# Swapping side chains on a minibinder for an I36 family protein

The target is a peptidase inhibitor family I36 protein from Actinomadura rudentiformis.

Target sequence: MPAAFMIGALAPVGAVPSAHAEPAPRPFSAASAKDIRDCPDRRICVWTGENFAGIIQIYTETAAGNCTITALNYRSAYNRTGRSQRLWAFGCRGTNRTIANGSAIPAVGPYRSIGG

Starting binder: MSRSEREALHIFREFVRETLNAMRYLLRLLRARPGSPEHREAERDFRDSQQFLRNIARVARAWFRSR

Every structure and binding effect here is computed rather than measured, so even the plausible ones remain predictions.

## E14->R + S66->R

Problem: Our parent, the best design so far, is the starting binder. Its E14 rests against the target's L72 and hydrogen-bonds to N73, while its S66 has no steady partner. Does E14->R + S66->R help or hurt?

Solution: It hurts badly, the prediction says. The variant cannot be placed reliably on the target. Arginine cannot accept hydrogen bonds as glutamate does, which may matter beside the target's N73, though either swap could be responsible.

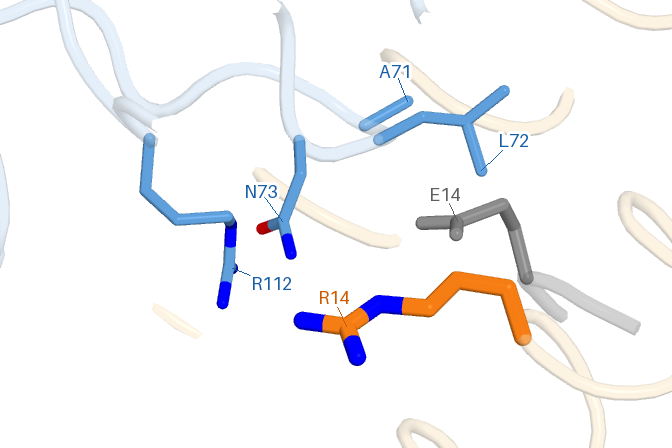
The E14->R swap near target L72 and N73, with the old side chain gray, the new one orange and target residues blue. Throughout, dashed lines are the polar contacts of just the one model drawn; the text counts only contacts that most of the models share.

## E7->P + R44->K

Problem: The binder's E7 lies against target I55, and its R44 against target R93 despite their like charges. Is the binder predicted to be worse after E7->P + R44->K?

Solution: Yes, it is predicted to bind far worse, with no dependable docked structure. Lysine keeps the charge, so proline, which disrupts helices, is the likelier suspect.

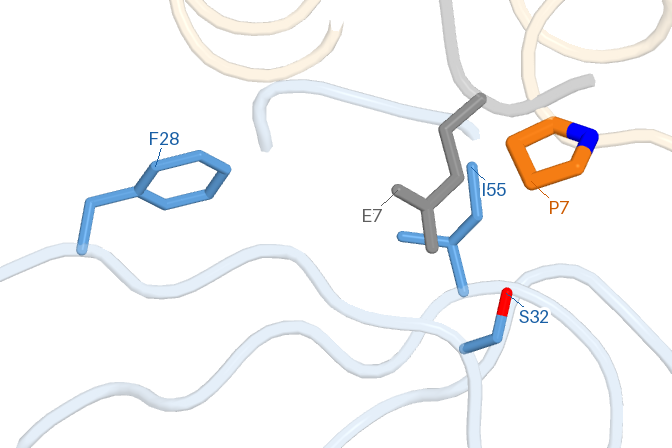
The E7->P swap with target F28, S32 and I55.

## R3->N + R54->E

Problem: The binder's R3 grazes target S32, and its R54 makes no lasting contact. Would the R3->N + R54->E variant be predicted to bind more weakly than the parent, or more strongly?

Solution: Much more weakly, the prediction suggests. No clear binding mode emerges, and the sparse original contacts do not explain why.

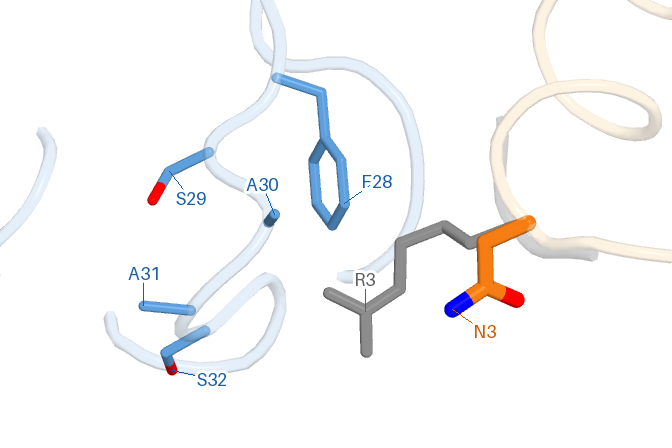
The R3->N swap, overlaid on the parent's pose, near target A30, A31 and S32.

## E7->K + R58->N

Problem: The binder's E7 touches target I55, and its R58 brushes target P23, A24 and P25. After E7->K + R58->N, would you expect a stronger or weaker binder?

Solution: Far weaker, by prediction, and its placement is uncertain. Reversing the charge at position 7 may be costly, but that cannot be separated from shortening residue 58.

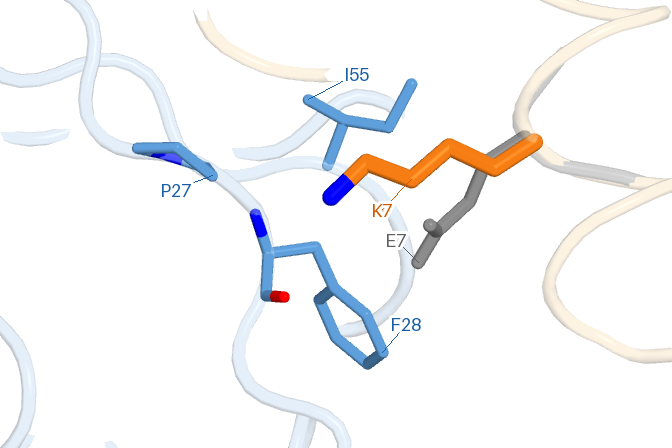
The E7->K swap, overlaid on the parent's pose, with target P27, F28 and I55.

## E18->W + S66->V

Problem: The binder's E18 forms a salt bridge with target R112, while its S66 has no regular contact. Does E18->W + S66->V help or hurt?

Solution: It is expected to hurt a great deal, leaving no trustworthy pose. Tryptophan is bulky and neutral, so losing the salt bridge is a plausible cause.

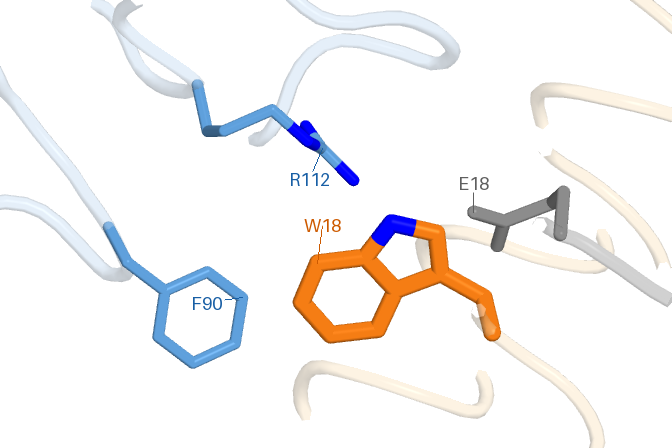
The E18->W swap with target F90 and R112.

## E7->D + D45->N

Problem: The binder's E7 sits against target I55, and its D45 makes a salt bridge with target R93. Is the binder expected to be worse after E7->D + D45->N?

Solution: Yes, predicted binding is worse, and the docking is unresolved. Aspartate keeps the charge at position 7, whereas asparagine removes it at 45, so the broken bridge may be the problem.

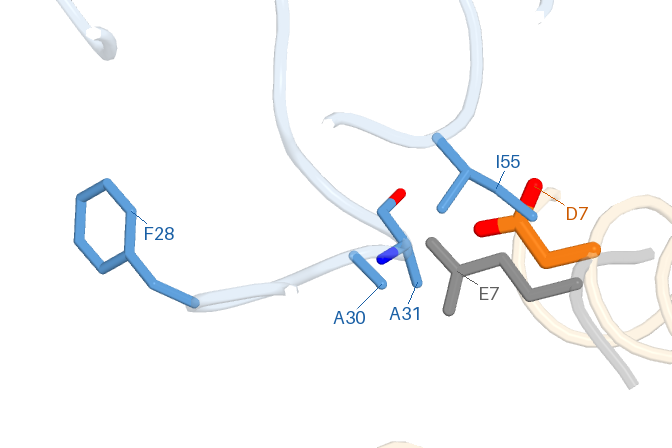
The E7->D swap with target F28, A30, A31 and I55.

## N21->R + R58->Q

Problem: The binder's N21 just reaches target R112, and its R58 skims target P23, A24 and P25. Would the N21->R + R58->Q variant be expected to bind more weakly or more strongly?

Solution: Much more strongly, as modelled, so this variant becomes the parent. The binder repositions: its R21 lies against target R112, Q58 grazes target P25, and V59 leaves target A71.

Arginines can stack their flat ends despite repelling each other, and the binder's acidic E18 may offset the charge. Still, neither swap can claim the gain alone.

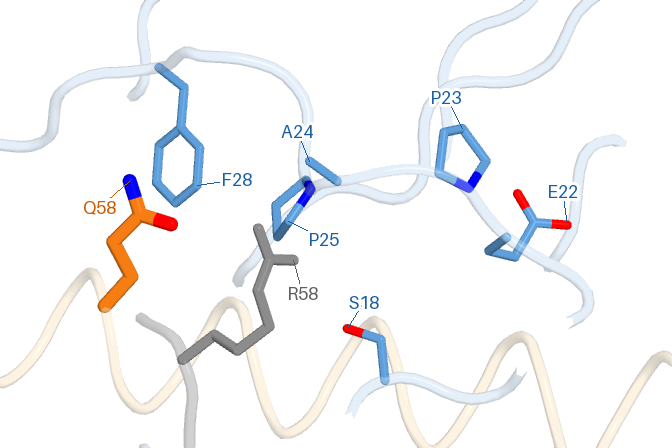
The R58->Q swap near target P23, A24, P25 and F28.

## E7->Q + Q51->R

Problem: In the new parent, E7 touches target I55 and Q51 touches target I69. After E7->Q + Q51->R, would you predict a stronger or weaker binder?

Solution: Far weaker, in the model, with no settled pose. Position 7 loses its charge while a long, charged side chain arrives beside the target's hydrophobic I69, and either could be unwelcome.

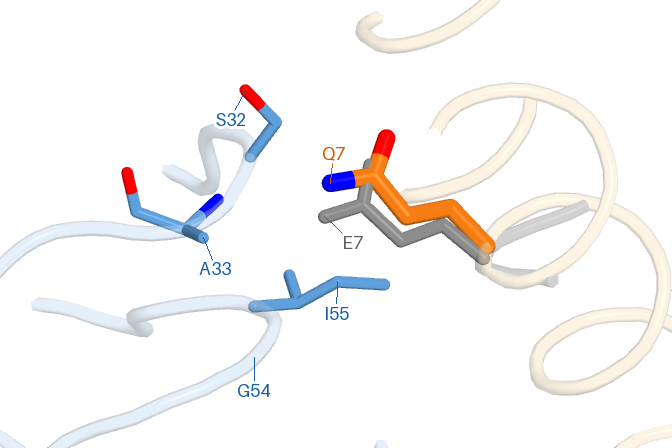
The E7->Q swap, overlaid on the parent's pose, with target S32 and I55.

## R21->H + Y25->W

Problem: The binder's R21 leans on target R112, and its Y25 on target F90. Does R21->H + Y25->W help or hurt?

Solution: It hurts predicted binding severely, and no convincing complex appears. Histidine may lack arginine's reach, or tryptophan may be too large beside the target's F90.

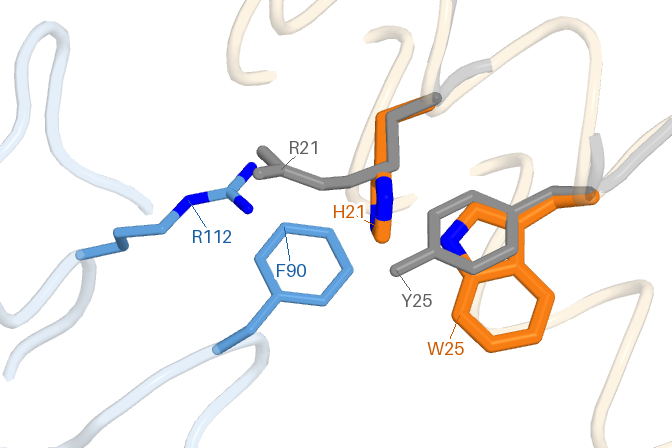
The R21->H and Y25->W swaps, overlaid on the parent's pose, with target F90 and R112.

## Q51->L + F52->Y

Problem: The binder's Q51 touches target I69, while its F52 nestles among target I69, T70, A71, L72 and R112. Is the binder predicted to be worse after Q51->L + F52->Y?

Solution: Yes, it is computed to bind far worse and cannot be docked with confidence. Leucine looks a natural partner for isoleucine, so suspicion leans toward tyrosine, whose hydroxyl may not fit this largely nonpolar patch.

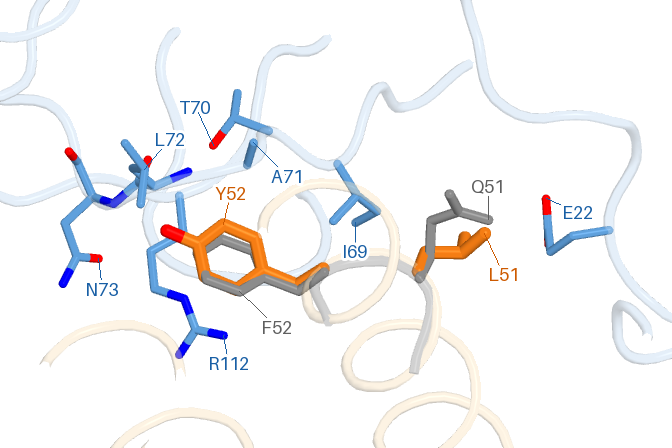
The Q51->L and F52->Y swaps, overlaid on the parent's pose, with target I69 through N73 and R112.

## F15->Y + R54->Y

Problem: The binder's F15 contacts target M6, and its R54 has no fixed partner. Would the F15->Y + R54->Y variant be predicted to bind more weakly or more strongly?

Solution: Much more weakly, as computed, and the pose is unreliable. A hydroxyl might disturb the greasy contact with target M6, but removing R54 also featured in an earlier loss.

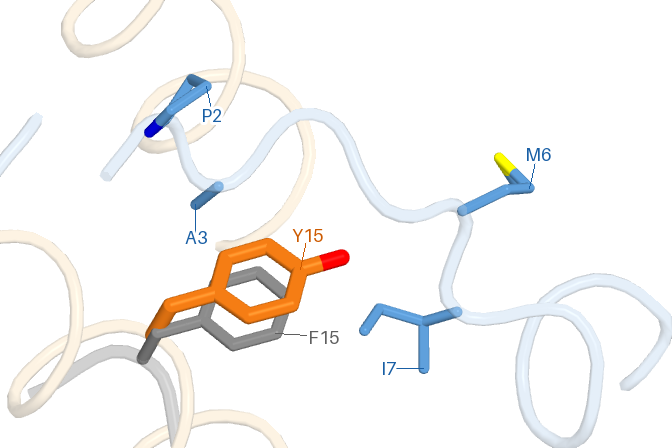
The F15->Y swap with target P2, A3, M6 and I7.

## Q58->N + R61->K

Problem: The binder's Q58 lightly touches target P25, and its R61 holds no steady contact. After Q58->N + R61->K, would you expect a stronger or weaker binder?

Solution: Far weaker, according to the prediction. Neither new side chain engages the target. The binder moves, bringing its R54 against target V13 and its R17 near the like-charged target R75. That repulsion may contribute, though it is unclear why such mild swaps cause the move.

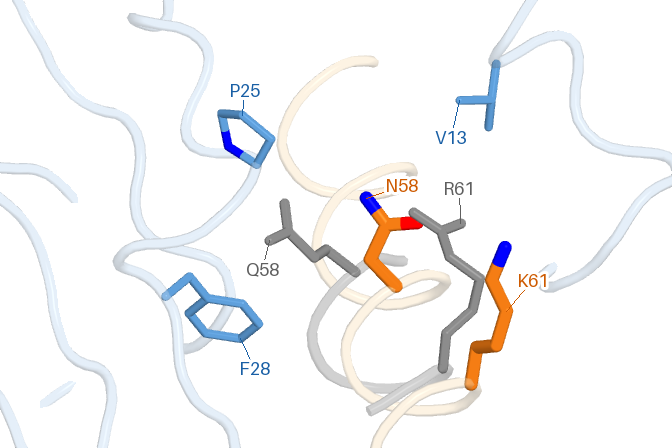
The Q58->N and R61->K swaps with target V13, P25 and F28.

## E18->K + V59->L

Problem: The binder's E18 pairs with target R112, and its V59 now rests on target F28. Does E18->K + V59->L help or hurt?

Solution: It is predicted to hurt greatly, with no credible placement. Lysine turns an attraction to the target's R112 into a repulsion, a likely cause, although the larger leucine may also crowd its site.

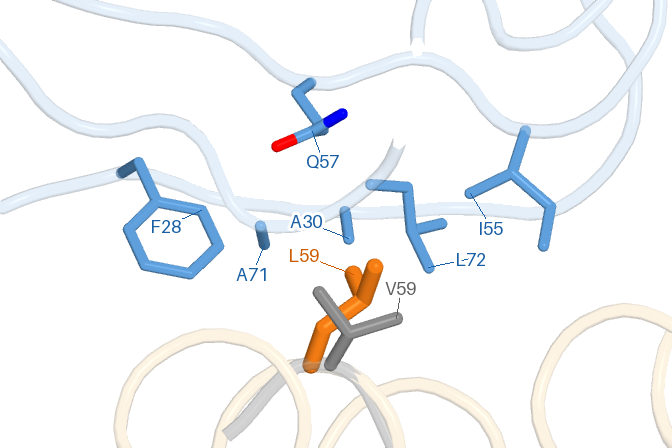
The V59->L swap, overlaid on the parent's pose, near target F28, A71 and L72.

## F52->Y + Q58->R

Problem: The binder's F52 meets target I69 through L72 and R112, and its Q58 brushes target P25. Is the binder expected to be worse after F52->Y + Q58->R?

Solution: Yes, modelled binding is far worse. Y52 keeps target I69, T70 and R112 but loses A71 and L72, and R58 finds no steady partner. As the binder slides, its R21 reaches target F90, but its F15 leaves target M6 and its N55 loses the hydrogen bond to the target's T70 backbone.

The hydroxyl plausibly displaces the ring, consistent with the earlier Y52 variant. However, this pair also undoes a swap from the earlier gain.

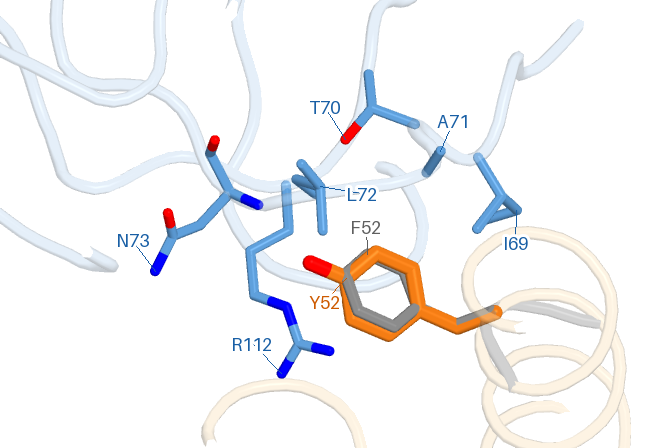
The F52->Y swap, with the old binder overlaid on the new pose, beside target I69 through N73 and R112.

## Y25->F + Q51->R

Problem: The binder's Y25 lies against target F90, and its Q51 against target I69. Would the Y25->F + Q51->R variant be expected to bind more weakly or more strongly?

Solution: Much more weakly, the prediction says, without a well-defined complex. Every variant replacing Q51 has lost ground, which suggests glutamine suits the spot, though each carries a second swap.

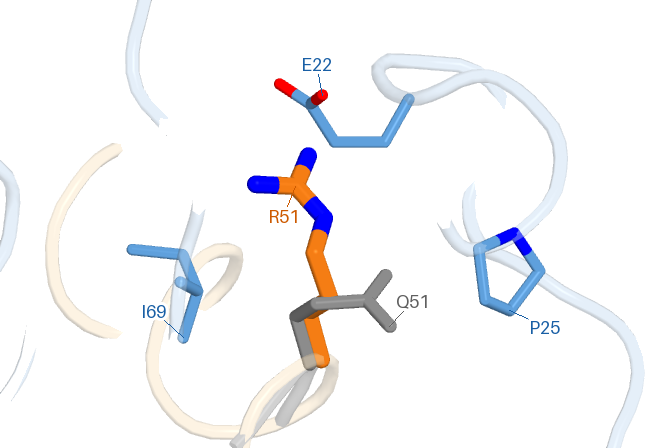
The Q51->R swap, overlaid on the parent's pose, with target E22, P25 and I69.

## E7->D + R17->E

Problem: The binder's E7 touches target I55, and its R17 only grazes target N73. After E7->D + R17->E, would you predict a stronger or weaker binder?

Solution: Stronger, by prediction, and this variant becomes the parent. D7 keeps target I55 and adds a hydrogen bond to target S32. E17 has no steady contact, but the binder resettles and its E14 gains a hydrogen bond to the target's N73 backbone.

The shorter acid may suit the target's S32, and removing R17 may ease repulsion from the target's arginines. The earlier loss with E7->D could therefore reflect D45->N, although the parent was different then.

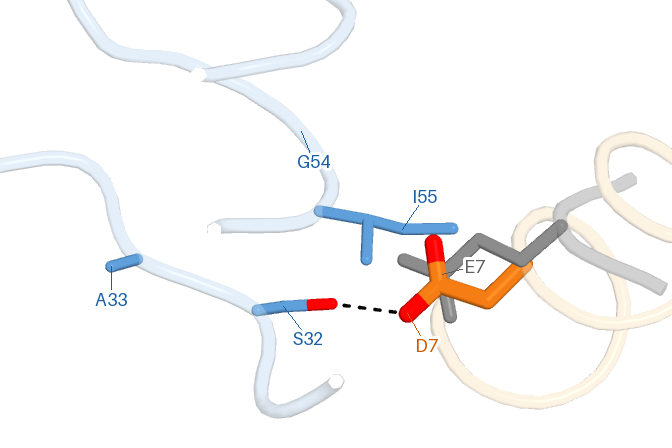
The E7->D swap with target S32, A33, G54 and I55.

## E14->S + R67->Q

Problem: The binder's E14 lies against target L72 and N73, hydrogen-bonding to both the side chain and backbone of N73. Its terminal R67 has no lasting partner. Does E14->S + R67->Q help or hurt?

Solution: It hurts heavily in the prediction. The binder shifts, S14 scarcely reaches target L72, and Q67 stays unengaged. Serine is probably too short to keep the hydrogen bonds.

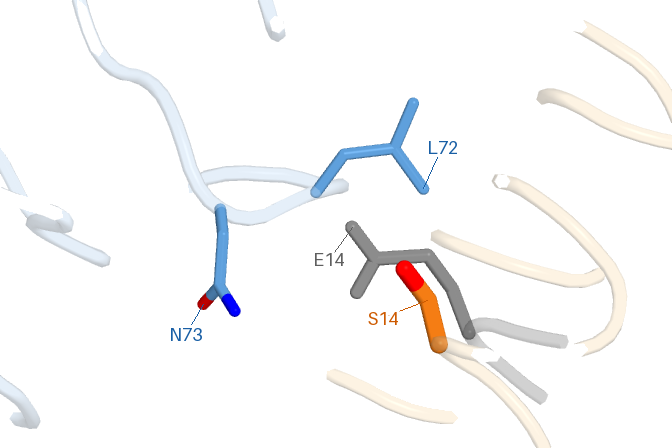
The E14->S swap with target L72 and N73.

## E18->R + R21->G

Problem: The binder's E18 and R21 both meet target R112, one through a salt bridge and the other by lying against it. Is the binder predicted to be worse after E18->R + R21->G?

Solution: Yes, it is expected to bind far worse, and no firm pose is found. Position 18 presumably now repels the target's R112, while glycine removes the neighbouring contact and may loosen the helix.

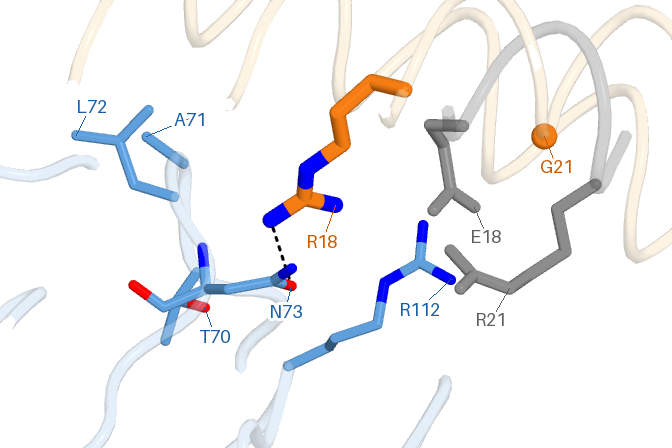
The E18->R and R21->G swaps near target L72, N73 and R112.

## What this target wants

The best design overall carries E7->D + R17->E + N21->R + R58->Q. It is predicted to bind far better than the starting binder, with a confidently modelled interface.

Final binder: MSRSERDALHIFREFVEETLRAMRYLLRLLRARPGSPEHREAERDFRDSQQFLRNIAQVARAWFRSR

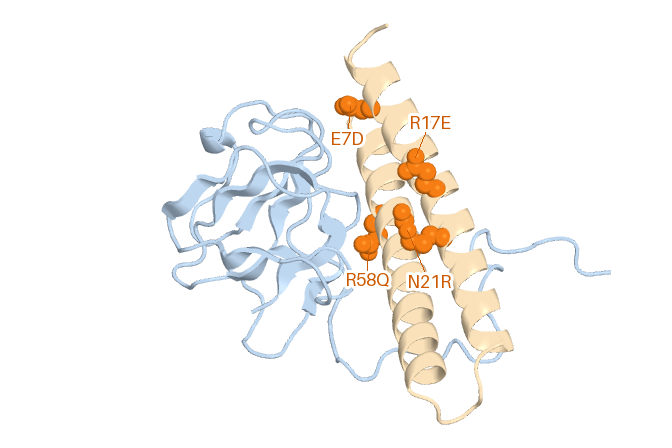
The final complex, with the target pale blue, the binder pale orange and the side chains changed from the start as orange spheres.

Because swaps come in pairs, preferences at single positions are inferences. On the binder's first helix, the predictions favor a short acid at 7 for target S32, with H10 and I11 joining it against target I55. They favor glutamate at 14, long enough to hydrogen-bond to target N73, and glutamate at 18 with arginine at 21 for target R112.

On the second helix, they favor phenylalanine at 52 against target I69 through L72, flanked by Q51 and by N55, which hydrogen-bonds to the target's backbone. The acids D45 and D48 pair with target R93. Away from the main contacts, the best design has glutamate at 17 and glutamine at 58.

The predictions argue against giving up the acids at 7, 14, 18 and 45, putting proline or glycine in the first helix, or replacing Q51. Even the small step from phenylalanine to tyrosine at 52 appears only in variants with much weaker predicted binding.